# Fitting a minibinder to 4-carboxymuconolactone decarboxylase

A glutamate on a helix near the target's N-terminus stood out at this site, with a tyrosine, a glutamine, a threonine and an arginine from the starting binder gathered around it. The target was 4-carboxymuconolactone decarboxylase from Komagataeibacter, and the binder was a 94-residue minibinder that faced it with β-strands and loops.

Target sequence: MTDKLLETGRQIRGEVIGEALSERALQAATDFDRPFQELALRYCWGEIWGSEGLSRPTRSIINIAMLAAMGKPNELRIHVRGALHNGVTRKEIQEVLLQVCIYAGVPAAGEAFRVAREVFEEEKK

Starting binder: DEIVISFYVDADDFDPEEFMAAFAELGGEIVSSYTDKDENREIVQKTDRYKFYDDDGDEWRLVIQANLLRDLLGDDEDVYSVEISLFKYLYDAN

That glutamate was the target's Glu15. All structures and mutation effects came from computation, not from experiment.

## The strands facing the target's Glu15 and Glu19

Our calculations indicated that R61E with Q65N strongly disfavored complex formation compared with the starting design. The binder's Arg61 had only grazed target Glu7, while its Gln65 had hydrogen-bonded to the backbone of target Gly14 and Glu19. The variant could not be placed reliably on the target. A shorter amide may have fallen short of that backbone, and a new acid may have repelled Glu7, but the effects could not be separated. Neither mutation was kept.

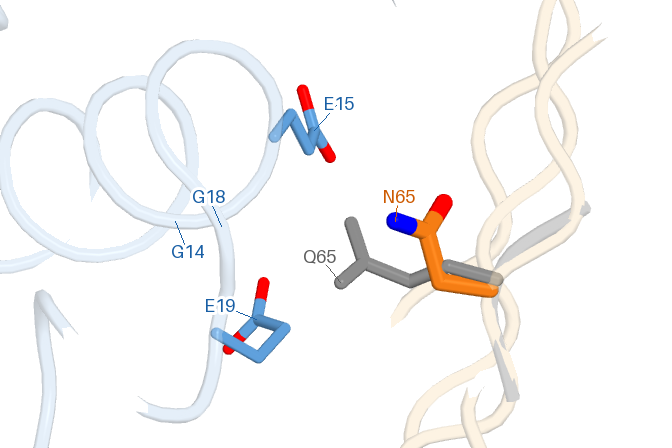
Q65N is shown near target Gly14, Glu15 and Glu19, with the old side chain gray, the new one orange and target residues blue. Only one of the repeated predictions is pictured each time, with dashes for its possible hydrogen bonds; a bond that most other predictions lack is treated as absent in the text.

The predicted verdict on E83D was essentially unchanged binding. On strand 5, binder Glu83 had brushed target Glu19, Ala20 and Arg81, and the shorter aspartate formed a salt bridge with Arg81. Exposed ion pairs often do little more than repay the cost of displacing water, which may explain the tie. Glu83 stayed.

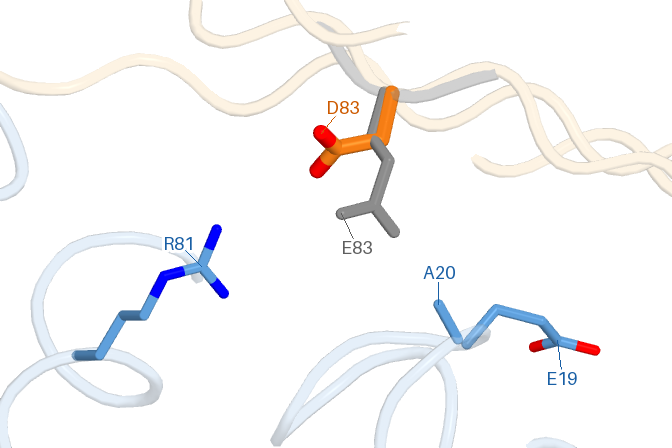
E83D is shown with target Glu19, Ala20 and Arg81.

With Q65K, predicted binding went down. Lysine at this strand 4 position lay against target Glu15 and bonded to its backbone, giving up the bonds to Gly14 and Glu19. An amide can both donate and accept hydrogen bonds, whereas lysine only donates, so even a positive charge near acidic residues seemed a poor exchange. Gln65 was retained.

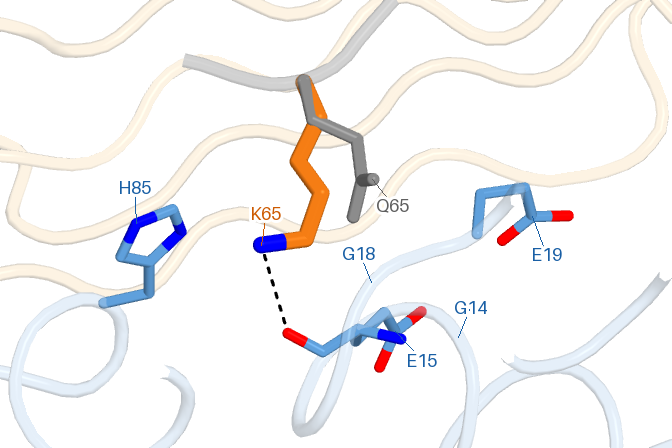
Q65K is shown with target Gly14, Glu15, Glu19 and His85.

Incorporating Y8S and R49E was predicted to reduce affinity sharply. Binder Tyr8, on strand 1, had hydrogen-bonded to target Glu123 and rested against Lys125. Binder Arg49, on strand 3, had formed salt bridges with target Glu15 and Glu19 and bonded to the backbone of Gln11. No dependable model of the complex emerged. Reversing the charge beside those glutamates was a plausible cause, though it was not tested alone. The starting design remained the best so far.

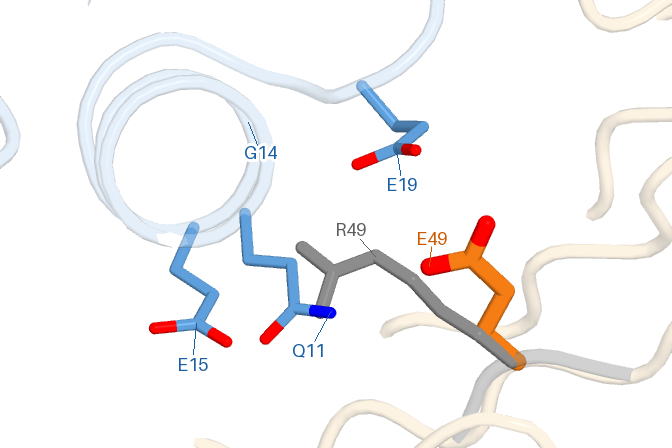
R49E is shown with target Gln11, Glu15 and Glu19, with the variant laid onto the earlier design's pose.

## Strands 4 and 5 and the loop between them

Our calculations indicated that L73Y with S85V favored complex formation. In the binder's loop, Tyr73 leaned on target Lys124 as leucine had. On strand 5, Val85 settled against target Ala20, which serine had scarcely reached. Valine suits β-strands and offers a nonpolar partner for alanine's methyl group, but either mutation could have supplied the gain. Some contacts disappeared, including that of binder Leu72 with target Phe120, yet this variant became the best design so far.

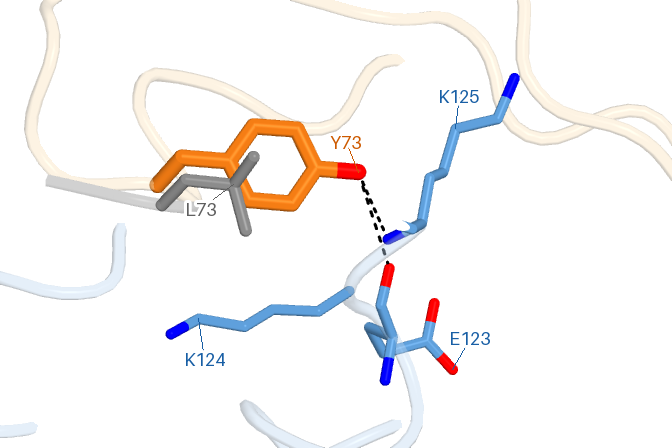
L73Y is shown with target Glu123, Lys124 and Lys125.

For Q65E, made on this new background, the computed verdict was reduced binding. Binder Glu65 kept the hydrogen bond to the backbone of target Glu19 but lost the one to Gly14. Glutamate has nearly glutamine's shape, so the likely problems were the missing amide donor and a negative charge beside an acidic surface. The mutation was dropped.

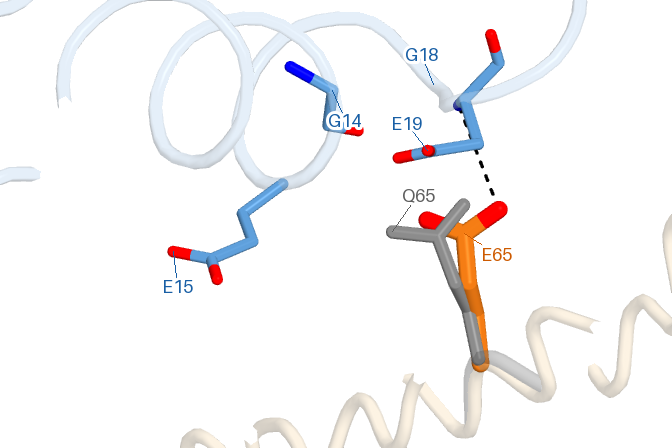
Q65E is shown with target Gly14, Glu15, Gly18 and Glu19.

With L72D, modelled binding went up. Binder Leu72 had rested on target Leu84 and Glu123, whereas aspartate hydrogen-bonded to target Thr89 and Lys91. Its loop neighbors changed partners too: binder Asp71 gained a salt bridge with target Arg90, and binder Tyr73 left Lys124 for target Arg90 and Lys91. The more acidic loop apparently suited this polar, basic patch, showing how one mutation can reorganize the contacts around it. Asp72 joined Tyr73 and Val85 in the best design so far.

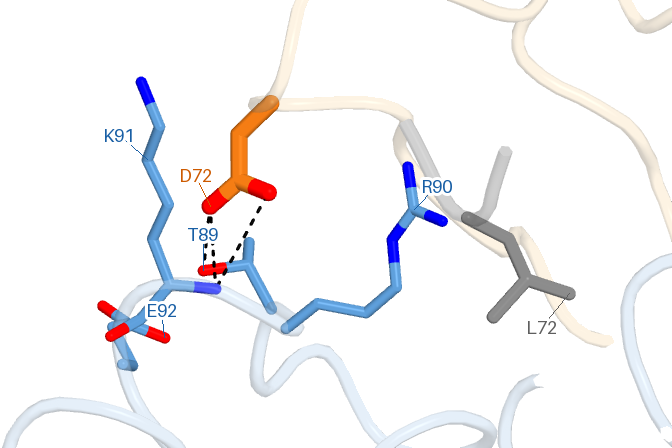
L72D is shown with target Thr89, Arg90 and Lys91, with the old binder laid onto the new pose.

Incorporating N67F was predicted to leave affinity about the same. On strand 4, binder Asn67 had both touched and hydrogen-bonded to target His85, and phenylalanine kept only the packing. Contact between the rings, or new contacts from binder Asp72 to target Arg90, may have offset the lost bond. Asn67 stayed.

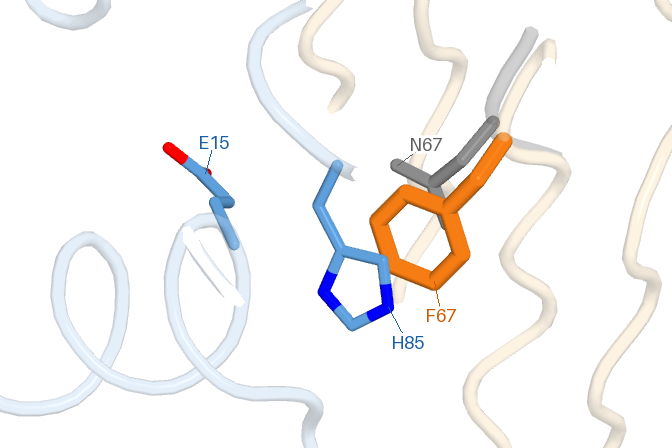
N67F is shown with target Glu15 and His85.

Our calculations indicated that L69N disfavored complex formation. Binder Leu69, further along strand 4, had packed against target Leu84 and His85. Asparagine instead hydrogen-bonded to target Arg90 and Glu123, while binder Asp71 and Asp75 lost their salt bridges to Arg90. The new bonds apparently could not replace the nonpolar contact and those ion pairs, so Leu69 was retained.

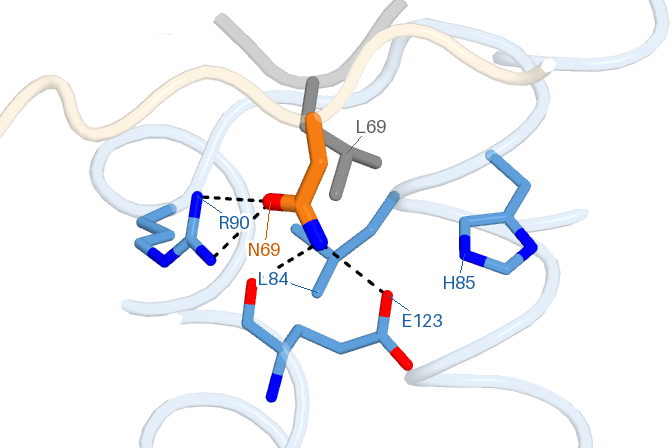
L69N is shown with target Leu84, His85, Arg90 and Glu123.

## The middle of the sheet and its margins

The predicted verdict on T47V was reduced binding. Valine is about the size of threonine but has a methyl in place of the hydroxyl, and at this strand 3 position both lay against target Glu15. Meanwhile, binder Gln65 switched its bonds from the backbone of target Gly14 and Glu19 to that of Glu15. A less polar neighbor for the glutamate may have disturbed the local hydrogen bonding. Thr47 stayed.

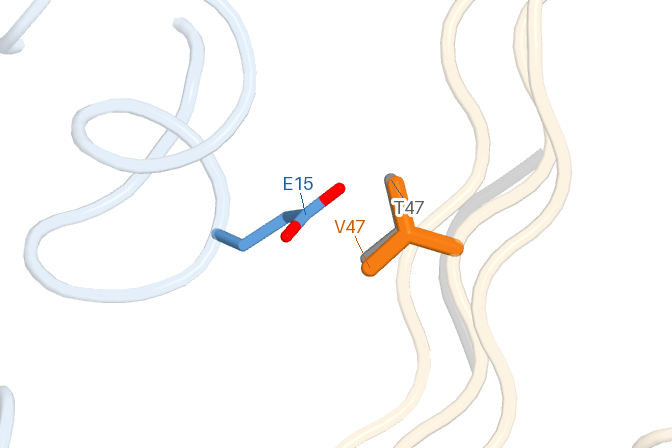
T47V is shown beside target Glu15.

With E2A and E83A together, computed binding went down. Binder Glu2, on strand 1, had formed a salt bridge with target Arg24, whereas binder Glu83 had only skimmed target Arg81. Neither alanine held a lasting contact, and binder Tyr89 also lost its hydrogen bond to target Arg10. The missing salt bridge was a reasonable suspect, although the pair left that unproven. Both glutamates were retained.

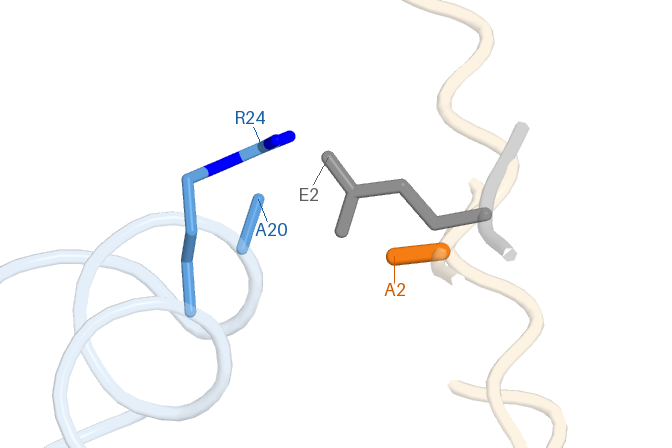
E2A is shown with target Ala20 and Arg24.

Incorporating R70K made no appreciable difference to predicted affinity. Arg70, in the binder's loop, had made only glancing contact with target Thr89, and lysine found no regular partner. Swapping one positive side chain for another at such a peripheral position probably changed little. The mutation was not carried forward.

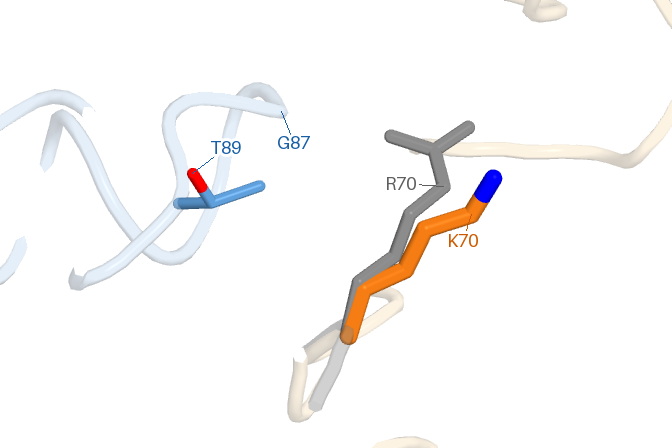
R70K is shown with target Gly87 and Thr89.

Our calculations indicated that Q65F strongly disfavored complex formation. The ring lay against target Glu15 but could not reproduce glutamine's hydrogen bonds to the target backbone. Packing was also lost between binder Glu2 and target Arg24, and between binder Val85 and target Ala20, suggesting that the bulky ring disturbed the wider fit. Gln65 stayed.

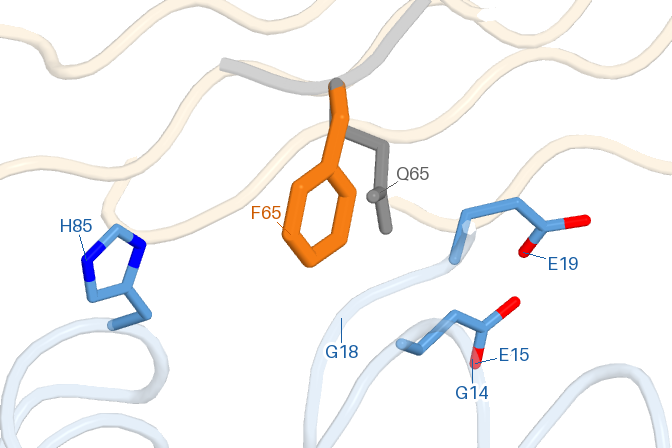
Q65F is shown with target Gly14, Glu15, Glu19 and His85.

The modelled verdict on S81N with A93P was roughly unchanged binding. On strand 5, binder Asn81 packed against target His85, which serine had hardly touched. Near the binder's C-terminus, Pro93 reached target Leu6, where alanine had made no consistent contact. These added contacts brought no clear benefit, for reasons they did not reveal, and neither mutation was kept.

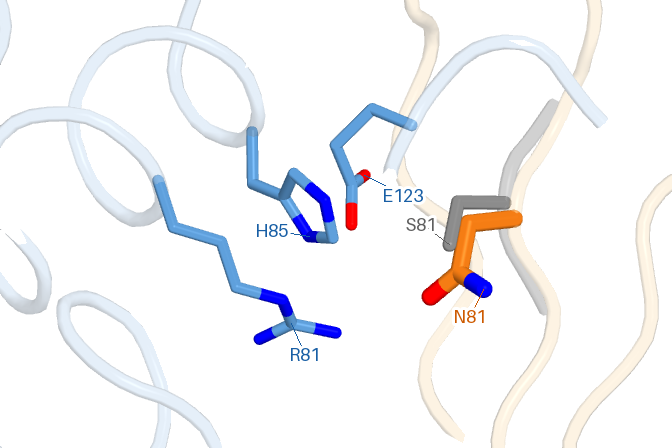
S81N is shown with target Arg81, His85 and Glu123.

With T47V and L68I, predicted binding went down. Binder Val47 again lay against target Glu15, and binder Gln65 again gained a bond to that residue's backbone. On strand 4, Leu68 had only brushed target Leu84, and isoleucine added only faint contacts with target His85 and Gly87. Because T47V had been unfavorable alone, it was the likelier cause, and L68I did not rescue it. Both were dropped.

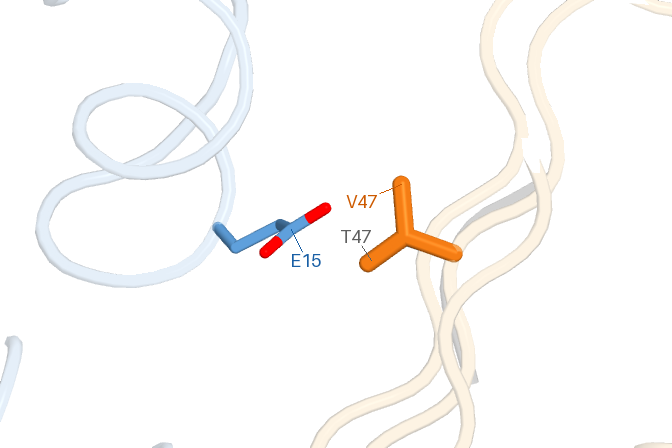
T47V is shown with target Glu15.

Incorporating Y8P and Q45V was predicted to leave affinity much as it was. Proline gave up binder Tyr8's contacts with target Glu123 and Lys125. On strand 3, binder Gln45 had touched target Glu15 and bonded to its backbone, whereas valine rested on target Asn86. Gains elsewhere, including a salt bridge from binder Asp72 to target Arg90, may have compensated. Neither mutation was adopted.

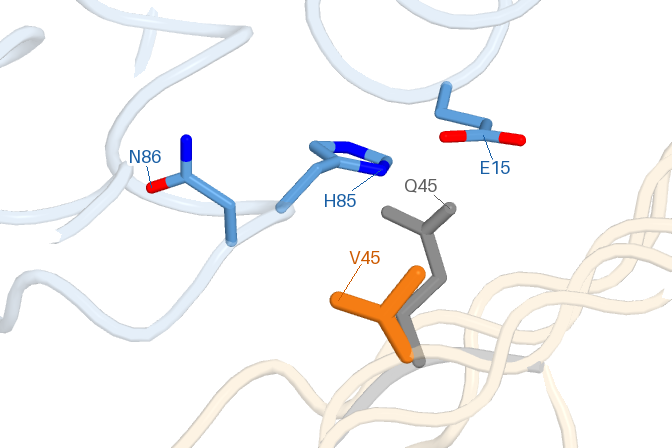
Q45V is shown with target Glu15, His85 and Asn86.

## The interface as a whole

The best design overall carried L72D, L73Y and S85V. It was predicted to bind better than the starting design, and its interface was modelled with confidence.

Final binder: DEIVISFYVDADDFDPEEFMAAFAELGGEIVSSYTDKDENREIVQKTDRYKFYDDDGDEWRLVIQANLLRDDYGDDEDVYSVEIVLFKYLYDAN

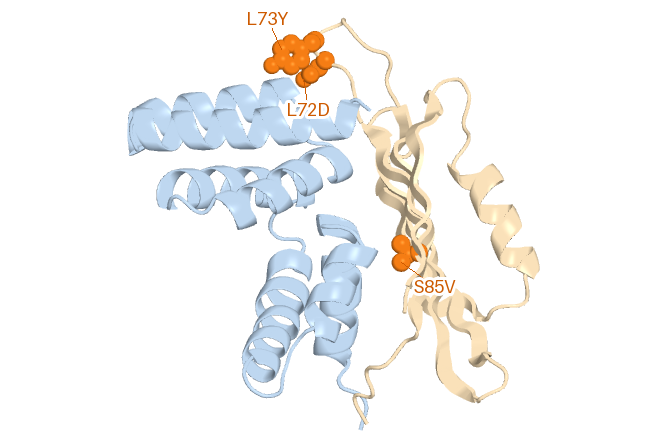
The final complex is shown with the target pale blue, the binder pale orange and the side chains that differ from the start as orange spheres.

Around the target's Glu15 and Glu19, the predictions favored a closely matched polar surface. The clearest preference was for glutamine at binder position 65, bonding to the target backbone, since lysine, glutamate and especially phenylalanine all fared worse. Threonine was preferred to valine at binder position 47. The predictions also supported keeping binder Arg49 against those glutamates, Arg61 near target Glu7 and Glu2 against target Arg24, although that evidence came only from paired mutations.

Around the target's Leu84 to Lys91, the predictions favored nonpolar leucine at binder position 69, followed by an acidic loop with Asp72 facing target Thr89 and Lys91. Binder Tyr73 and Val85 were favored as a pair, while binder positions 67, 70 and 83 tolerated the single changes tried. The changes to avoid were those that brought negative charge to the target's acidic patch, replaced the polar side chains at 47 or 65 with nonpolar ones, or traded Leu69's packing for hydrogen bonds.